# Minibinder mutations against trimethylamine methyltransferase

The target is a bacterial trimethylamine methyltransferase.

Target sequence: MKQSPHEKSRHERLEPSRFSAGGFLGTDDRPVDEIIADDLRALDRLGVTRETLACALRNTYQKARDAFGAEIEIRPGVSAVFHESMGRIPSPFRGDGVFPKGEAVVTDNVSGSTLRLSALGIALIEKHGFFQGGGSAYRIDPAAAVRMLDVRS

Starting binder sequence: DEELKEEYEDLVKNMDEEEAEWMKDFIKAMPEEDAKKLGEILRRIRNGEDVTLEEAERELQIDLGMIFGQ

A model of the two together, with the target as the first chain:
């Protein structure tokens, strides 16, 4: 019975969700499916569904975008500002298409923590449970997002 | 789109199977306007023009660096 080398190679096998390295993974060397599983488990421990979080993120993104560059207050001590950027970026997942590059930067004014919300980043969470890898500038840590946006189950 | 079939085959001939499948689905998901621009770019390349990745990205307004630019 054979276990080790081929199982490791198969684990590293190329699917868009598994080999989409670079900016989406940052410095994270975990397989994509492990990243997804760990983050969904973290969200579950917080009592928040992926759908509820994605909705809160999308609402925040849209409010910031509709403010035309003005800083807005999301809640006491938390602000957002939208930065337009020309162009679009494709999803690493097959069939998802391209997304505008603009982003809402959400800041916790007490801690200094930030979230960078892009249309692609929100779609990755909503469609795939992919919060991106550790070290990615666009990673959304589940606990941080739930806390900063005061997401309720 | 039918008009991209030969151009698609030229584009993917040096890709592995996983990359080619991603590219196929990416093209199928493109708005028609973008697919037409891609087809024009690929025809220019077939005709011997030296079209760089940066020029193609600029014309399409799509940043491919996170997927292929490693």
């Amino acid at each position: 019975m054979k276990q080790s080398p081929h199982e490791k190679s198969r684990h590293e096998r190329l699917e868009p969700s598994r080999f989409s390295a670079g900016g989406f993974l940052g410095t994270d060397d975990r397989p994509v499916d492990e990243i997804i599983a760990d983050d969904l488990r973290a969200l579950d421990r917080l009592g928040v569904t992926r759908e509820t979080l994605a909705c809160a993120l999308r609402n925040t993104y849209q409010k910031a975008r509709d403010a035309f560059g003005a800083e807005i207050e999301i809640r006491p001590g938390v602000s957002a500002v939208f930065h337009e950027s020309m162009g679009r970026i494709p999803s690493p997942f097959r069939g998802d298409g391209v997304f505008p590059k603009g982003e809402a930067v959400v800041t916790d004014n007490v801690s200094g923590s930030t979230l960078r919300l892009s249309a692609l980043g929100i779609a990755l969470i909503e469609k795939h449970g992919f919060f991106q890898g550790g070290g990615s500038a666009y990673r959304i840590d589940p606990a941080a997002a739930v806390r900063m946006l005061d997401v309720r189950s | 789109d039918e008009e991209l079939k030969e151009e698609y085959e030229d584009l993917v001939k040096n890709m592995d199977e996983e990359e080619a499948e991603w590219m196929k689905d990416f093209i199928k998901a493109m708005p028609e306007e973008d697919a037409k621009k891609l087809g024009e770019i690929l025809r220019r390349i077939r005709n011997g023009e030296d079209v760089t990745l940066e020029e193609a990205e600029r014309e399409l307004q799509i940043d491919l660096g996170m997927i292929f630019g490693q």

All structures and changes in binding described here are predictions, not measurements.

## Binder helix 2 and the loops

Problem: How does the starting binder, the first parent, respond to E21L and D25L in helix 2?

Solution: The mutant ranks lower. In the parent, Glu21 and Asp25 both lie against target Arg94 and form salt bridges with it. Leucine cannot pair with a positive charge, which may explain why no reliable binding arrangement emerges.

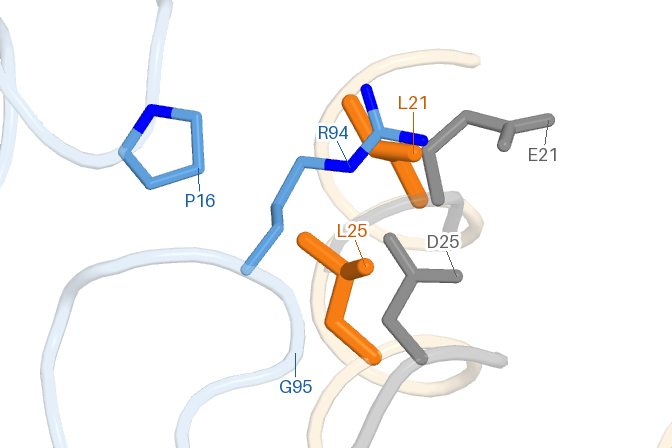
E21L and D25L are overlaid on the parent's pose near target Pro16, Arg94 and Gly95, with old side chains gray, new ones orange and target residues blue. Throughout, dashed lines are the polar contacts of just the one model drawn; the discussion ignores those that don't recur across predictions.

Problem: What happens with D16I in a loop and F26G in helix 2?

Solution: The pair is predicted to destabilize the complex greatly, leaving its geometry uncertain. Binder Asp16 has no lasting target contact, whereas Phe26 rests on target Pro90 and Val98. Glycine removes that hydrophobic surface and tends to loosen helices, making F26G the likelier cause.

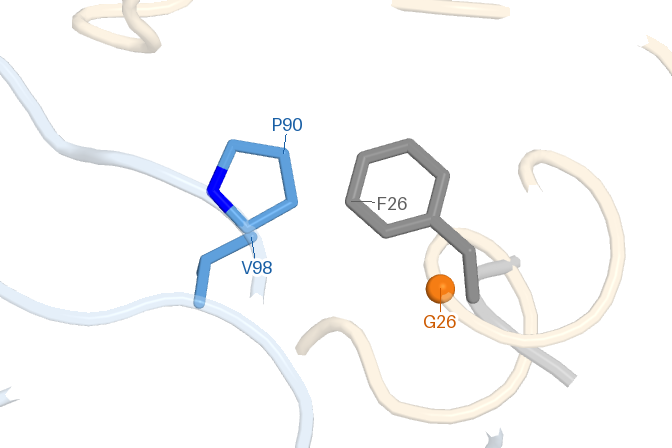
F26G is shown beside target Pro90 and Val98.

Problem: How does F26L fare alongside I62P in the binder's C-terminal loop?

Solution: This mutant ranks far worse and cannot be placed reliably. The parent's Phe26 and Ile62 share target Val98, and Ile62 also touches target Arg88. Leucine may cover less of this patch than a ring, while proline may distort the loop.

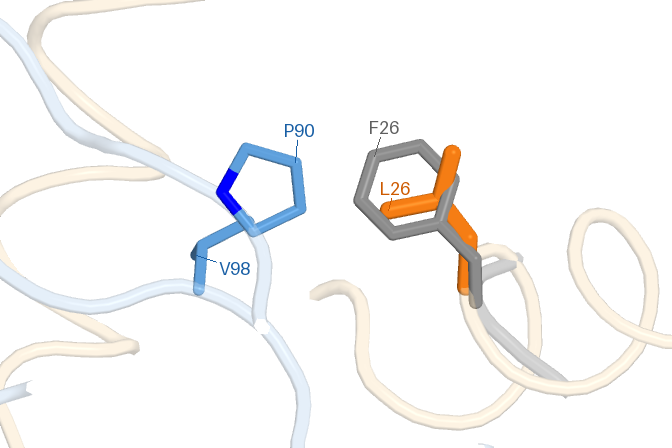
F26L is overlaid on the parent's pose by target Pro90 and Val98.

Problem: Where does a mutant with D16E and D25Y rank?

Solution: It ranks much lower, with no dependable pose. D16E keeps the charge at a position without steady target contact, but D25Y replaces a salt-bridge partner of target Arg94 with a bulky neutral ring. That second mutation is the more plausible cause.

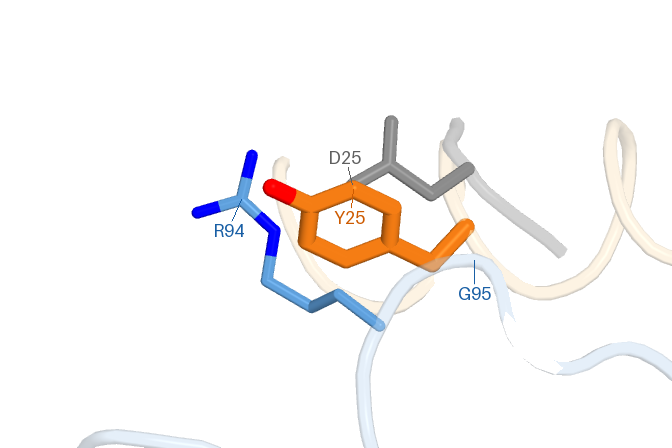
D25Y appears on the parent's pose near target Arg94 and Gly95.

## Binder helices 2 to 4 and the C-terminal loop

Problem: What does L60H, in helix 4, do on its own?

Solution: It is predicted to destabilize the complex severely, and no clear pose results. Binder Leu60 hydrogen-bonds to target Arg88 through its backbone, which histidine also has, so the contact does not explain the loss. Perhaps the leucine side chain helps hold the binder's own shape.

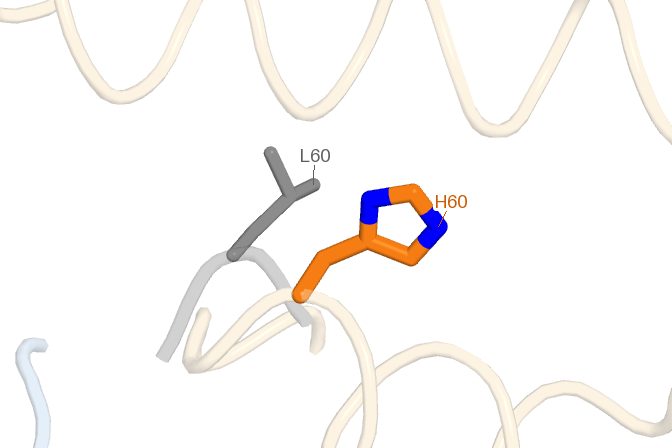
L60H is overlaid on the parent's pose, with no target residue near enough to draw.

Problem: How does D34Q in helix 3 compare with the parent?

Solution: The mutant ranks worse, and its placement is uncertain. Binder Asp34 forms a salt bridge with target Arg88. Glutamine remains polar but is longer and uncharged, so this single mutation suggests that the charge pairing is useful.

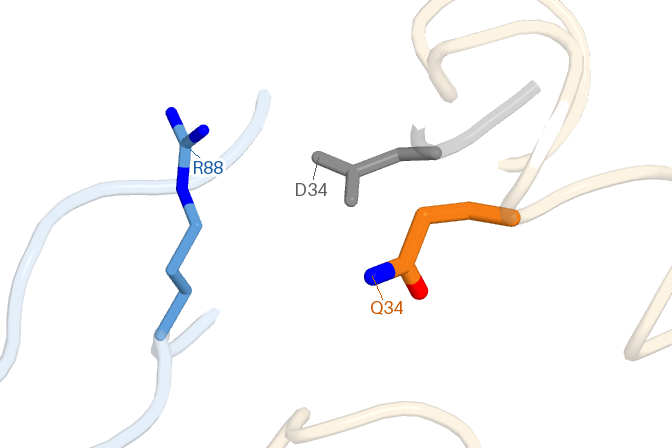
D34Q is shown next to target Arg88.

Problem: What follows from introducing two tyrosines, D25Y and L60Y?

Solution: The mutant ranks far lower, without a trustworthy pose. It gives up the Asp25 charge that faces target Arg94 and alters the residue whose backbone bonds to target Arg88. Both positions figure in earlier losses, and either could be responsible here.

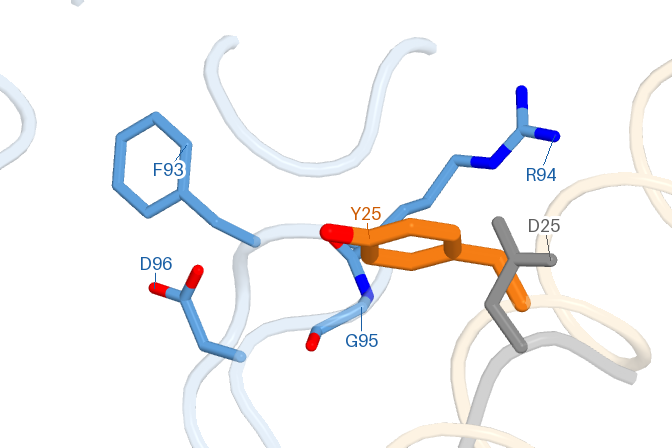
D25Y is laid onto the parent's pose beside target Phe93, Arg94, Gly95 and Asp96.

Problem: What is the effect of the neighboring helix 2 mutations D25P and F26H?

Solution: A large destabilization is predicted, with no well-defined complex. Proline removes an acid from beside target Arg94 and can kink a helix. Histidine offers target Pro90 and Val98 a more polar ring than phenylalanine. Any of these effects may contribute.

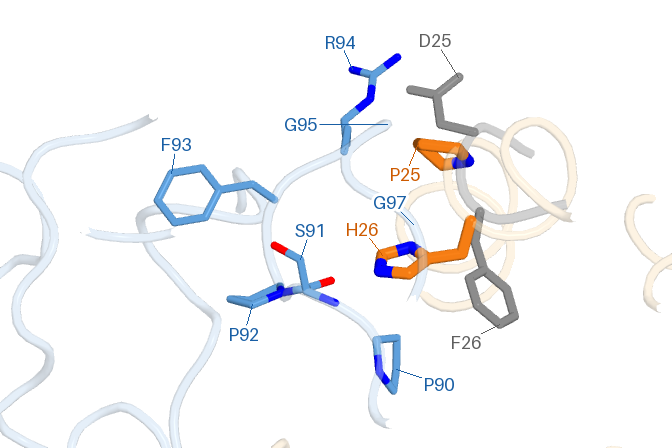
D25P and F26H are overlaid on the parent's pose along target Pro90 through Gly95.

Problem: How does the binder fare with L60Q and the loop mutation M66N?

Solution: It ranks much worse, and its new contacts are uncertain. The parent's Met66 nestles against target Gly23, Phe24 and Ile89, a nonpolar surface that probably suits short, polar asparagine poorly. Replacing binder Leu60, whose backbone bonds to target Arg88, may add to the loss.

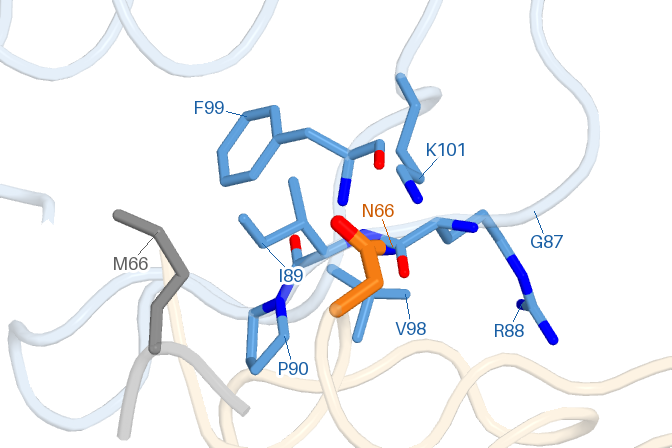
M66N is laid onto the parent's pose, with target residues including Arg88, Ile89 and Pro90.

Problem: What does Q61D, just past helix 4, do to the ranking?

Solution: The mutant ranks far higher and becomes the parent. Binder Asp61 keeps the backbone-to-backbone hydrogen bond with target Arg88 and adds another backbone hydrogen bond to that residue. An acid may also suit the positive charge nearby, although it forms no salt bridge.

The binder shifts, too. Its Glu18 now touches target Pro16 and forms a salt bridge with target Arg18, which binder Trp22 also reaches. Binder Met66 leaves target Gly23 and Ile89, and binder Ile67 leaves target Pro92. The gain may owe something to this repositioning.

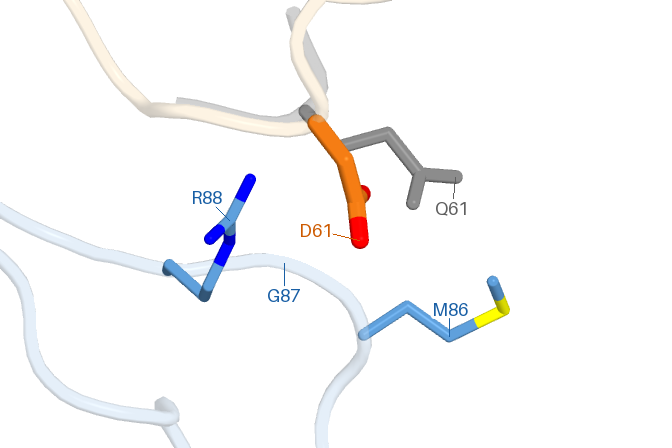
Q61D is shown with target Met86, Gly87 and Arg88.

## The binder's aromatic residues, C-terminal loop and periphery

Problem: With Asp61 in place, how do F26Y and D63E fare?

Solution: Together they rank far worse and yield no convincing pose. Binder Asp63 pairs its backbone with target Arg88 and its charge with target Lys101, a geometry that the longer glutamate might upset. Tyrosine adds a hydroxyl to the ring lying on target Pro90 and Val98. Either could spoil a close fit.

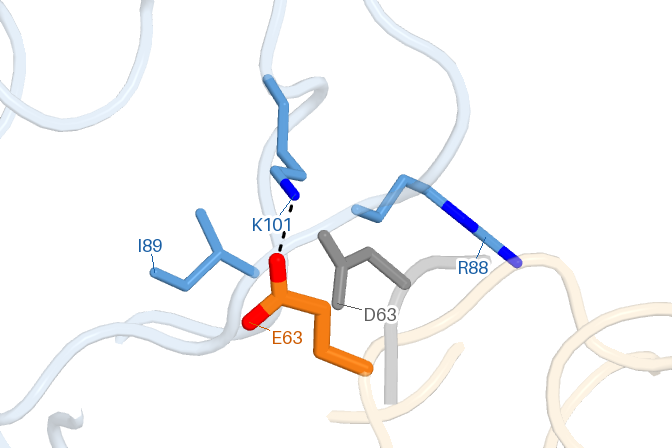
D63E is shown near target Arg88, Ile89 and Lys101.

Problem: What is the result of W22K in helix 2?

Solution: The mutation is predicted to destabilize the complex strongly. Binder Trp22 lies against target Arg18, Pro90 and Arg94 and hydrogen-bonds to the backbone of target Ser91, Pro92 and Phe93. The mutant cannot be positioned reliably, perhaps because lysine lacks a broad ring and brings positive charge near two arginines.

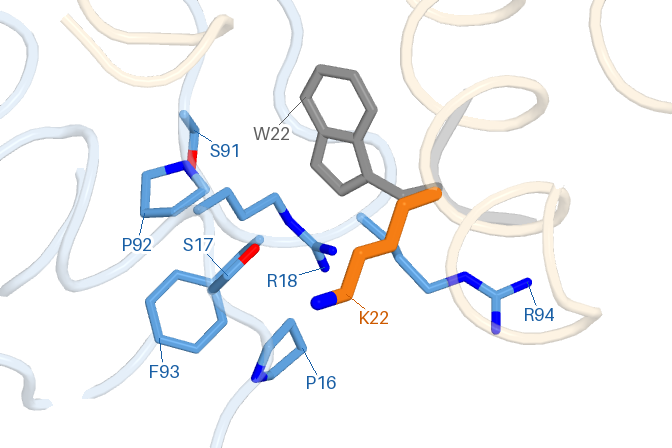
W22K is overlaid on the parent's pose near target Arg18 and Ser91 through Arg94.

Problem: How does exchanging isomers in the C-terminal loop, I67L, turn out?

Solution: The mutant ranks much lower. Binder Ile67 only grazes target Pro90, whereas Leu67 meets target Phe19, Pro90 and Pro92 and forms a backbone hydrogen bond with target Ser20. The pose shifts, adding contacts for binder Trp22, Leu64 and Met66. However, binder Glu18 loses target Pro16 and Arg18, and binder Trp22 loses Arg18 too. These losses may outweigh the new packing.

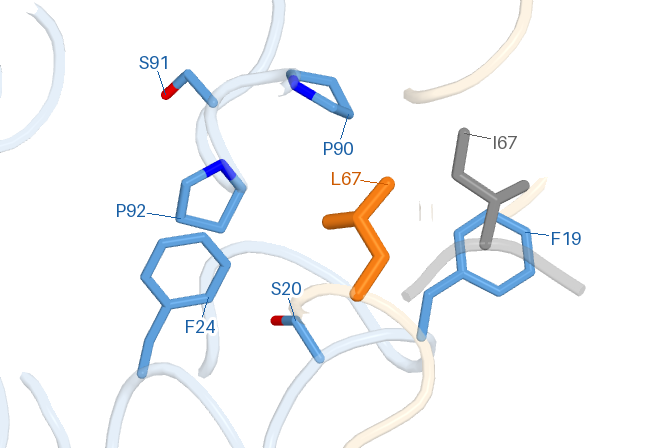
I67L is shown near target Phe19, Ser20, Pro90 and Pro92, with the parent laid onto the mutant's pose.

Problem: What does E9A in helix 1 do?

Solution: It ranks far below the parent. Neither side chain touches the target consistently, so local contacts offer no explanation. The binder shifts, bringing its Glu19 and Ile67 onto target Phe19 and its Met66 onto target Ile89. As with I67L, binder Glu18 and Trp22 part from target Arg18, hinting that this attachment matters.

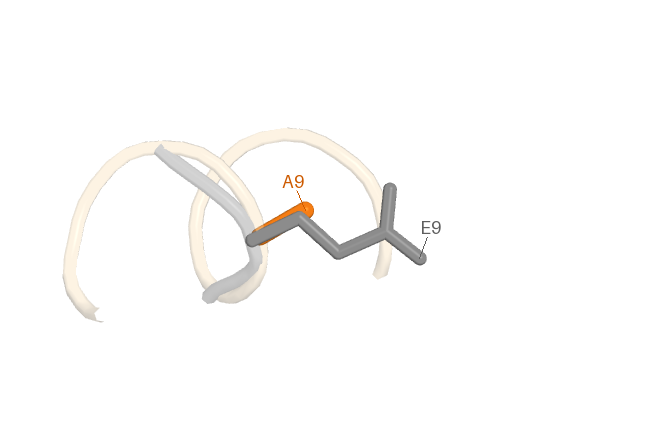
E9A is shown with the parent laid onto the mutant's pose and no target residue close enough to draw.

Problem: Where does the combination of W22Y and M66Y rank?

Solution: It ranks higher and is carried forward as the parent. Binder Tyr22 stays against target Arg18 and Arg94 and packs with Pro92 and Phe93 in place of Pro90. Of tryptophan's hydrogen bonds, it keeps the one to the target Ser91 backbone.

Binder Tyr66 retains methionine's contacts with target Arg18, Gly22, Phe24, Pro90 and Pro92. It loses target Ser91 but adds Ala21, Ile89 and a hydrogen bond to the Pro90 backbone. Binder Ile67 also settles against that proline. A ring with a polar tip plausibly suits this largely nonpolar site with accessible backbone, but neither mutation can be credited alone.

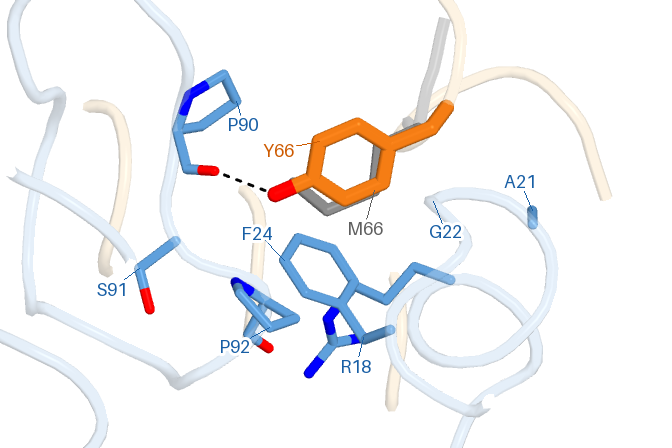
M66Y is shown among target Arg18, Ala21, Gly22, Phe24 and Pro90 through Pro92.

Problem: How does this parent respond to Y22I?

Solution: The mutant ranks far worse, with no credible pose. Isoleucine cannot hydrogen-bond to target Ser91 as tyrosine's side chain does, nor offer a flat face to target Arg18 and Arg94. Taken with W22K, this suggests that binder position 22 needs an aromatic ring bearing a hydrogen-bond donor.

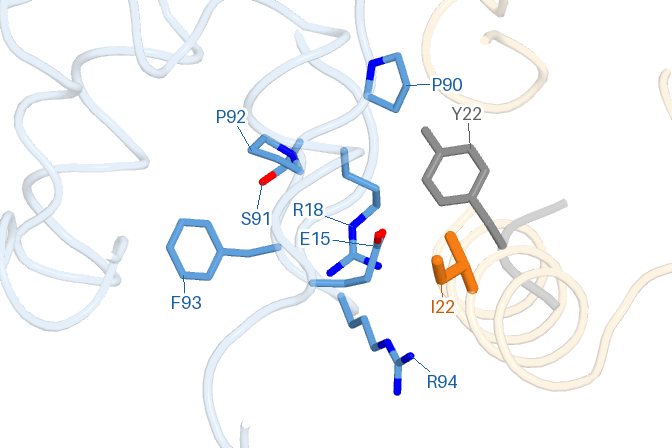
Y22I is shown near target Arg18 and Pro90 through Arg94.

Problem: What comes of pairing A29L in helix 2 with D63G in the loop?

Solution: The pair is predicted to destabilize the complex greatly, and the binder adopts a different pose. Its Ala29 only brushes target Gly95 and Gly97, while Leu29 lies against target Phe24, Val32, Pro92 and Phe130. Binder Gly63 merely skims target Pro90 and Val98, lacking aspartate's bonds to target Arg88 and Lys101. Added bulk, a loosened loop or both may displace the binder.

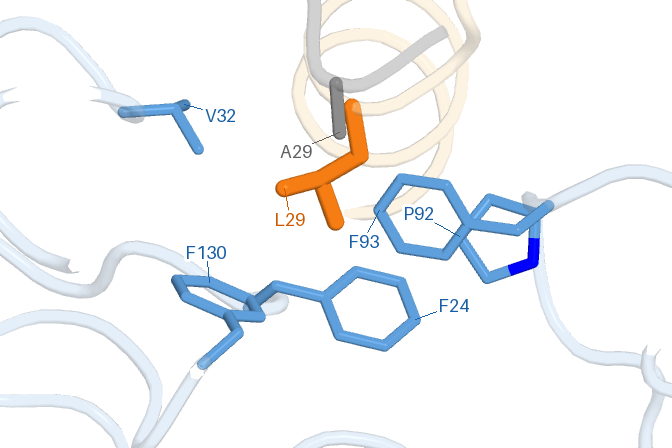
A29L is shown by target Phe24, Val32, Pro92 and Phe130, with the parent laid onto the mutant's pose.

## The whole interface

The best design carries W22Y, Q61D and M66Y. It ranks far higher than the start, and its interface is predicted with confidence.

Final binder sequence: DEELKEEYEDLVKNMDEEEAEYMKDFIKAMPEEDAKKLGEILRRIRNGEDVTLEEAERELDIDLGYIFGQ

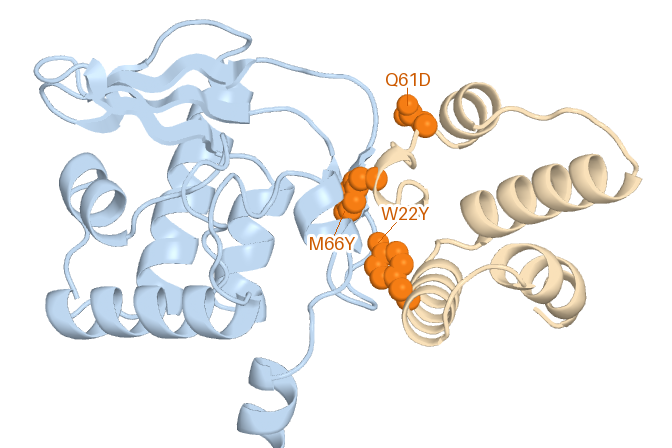
The final complex shows the target in pale blue and the binder in pale orange, with side chains that differ from the start as orange spheres.

The predictions favor acids facing the target's positive residues: binder Glu18 at target Arg18, Glu21 and Asp25 at target Arg94, Asp34 at target Arg88, and Asp63 at target Lys101. They also favor binder Leu60, Asp61, Ile62 and Asp63 as a stretch that holds target Arg88 largely through backbone hydrogen bonds, with Asp61 giving the one gain traceable to a single mutation.

For packing, the preferred binder has tyrosine or tryptophan at position 22, phenylalanine at 26 against target Pro90 and Val98, and tyrosine at 66 by target Phe24 and Pro90. Support for binder positions 21, 25, 26, 62, 63 and 66 rests on contacts and paired mutations, and for position 18 on contacts alone.

The predictions argue against neutralizing the interface acids, removing the ring at binder position 22 or replacing binder Leu60. They also disfavor mild-looking mutations such as I67L and E9A, which gain contacts elsewhere while drawing helix 2 away from target Arg18.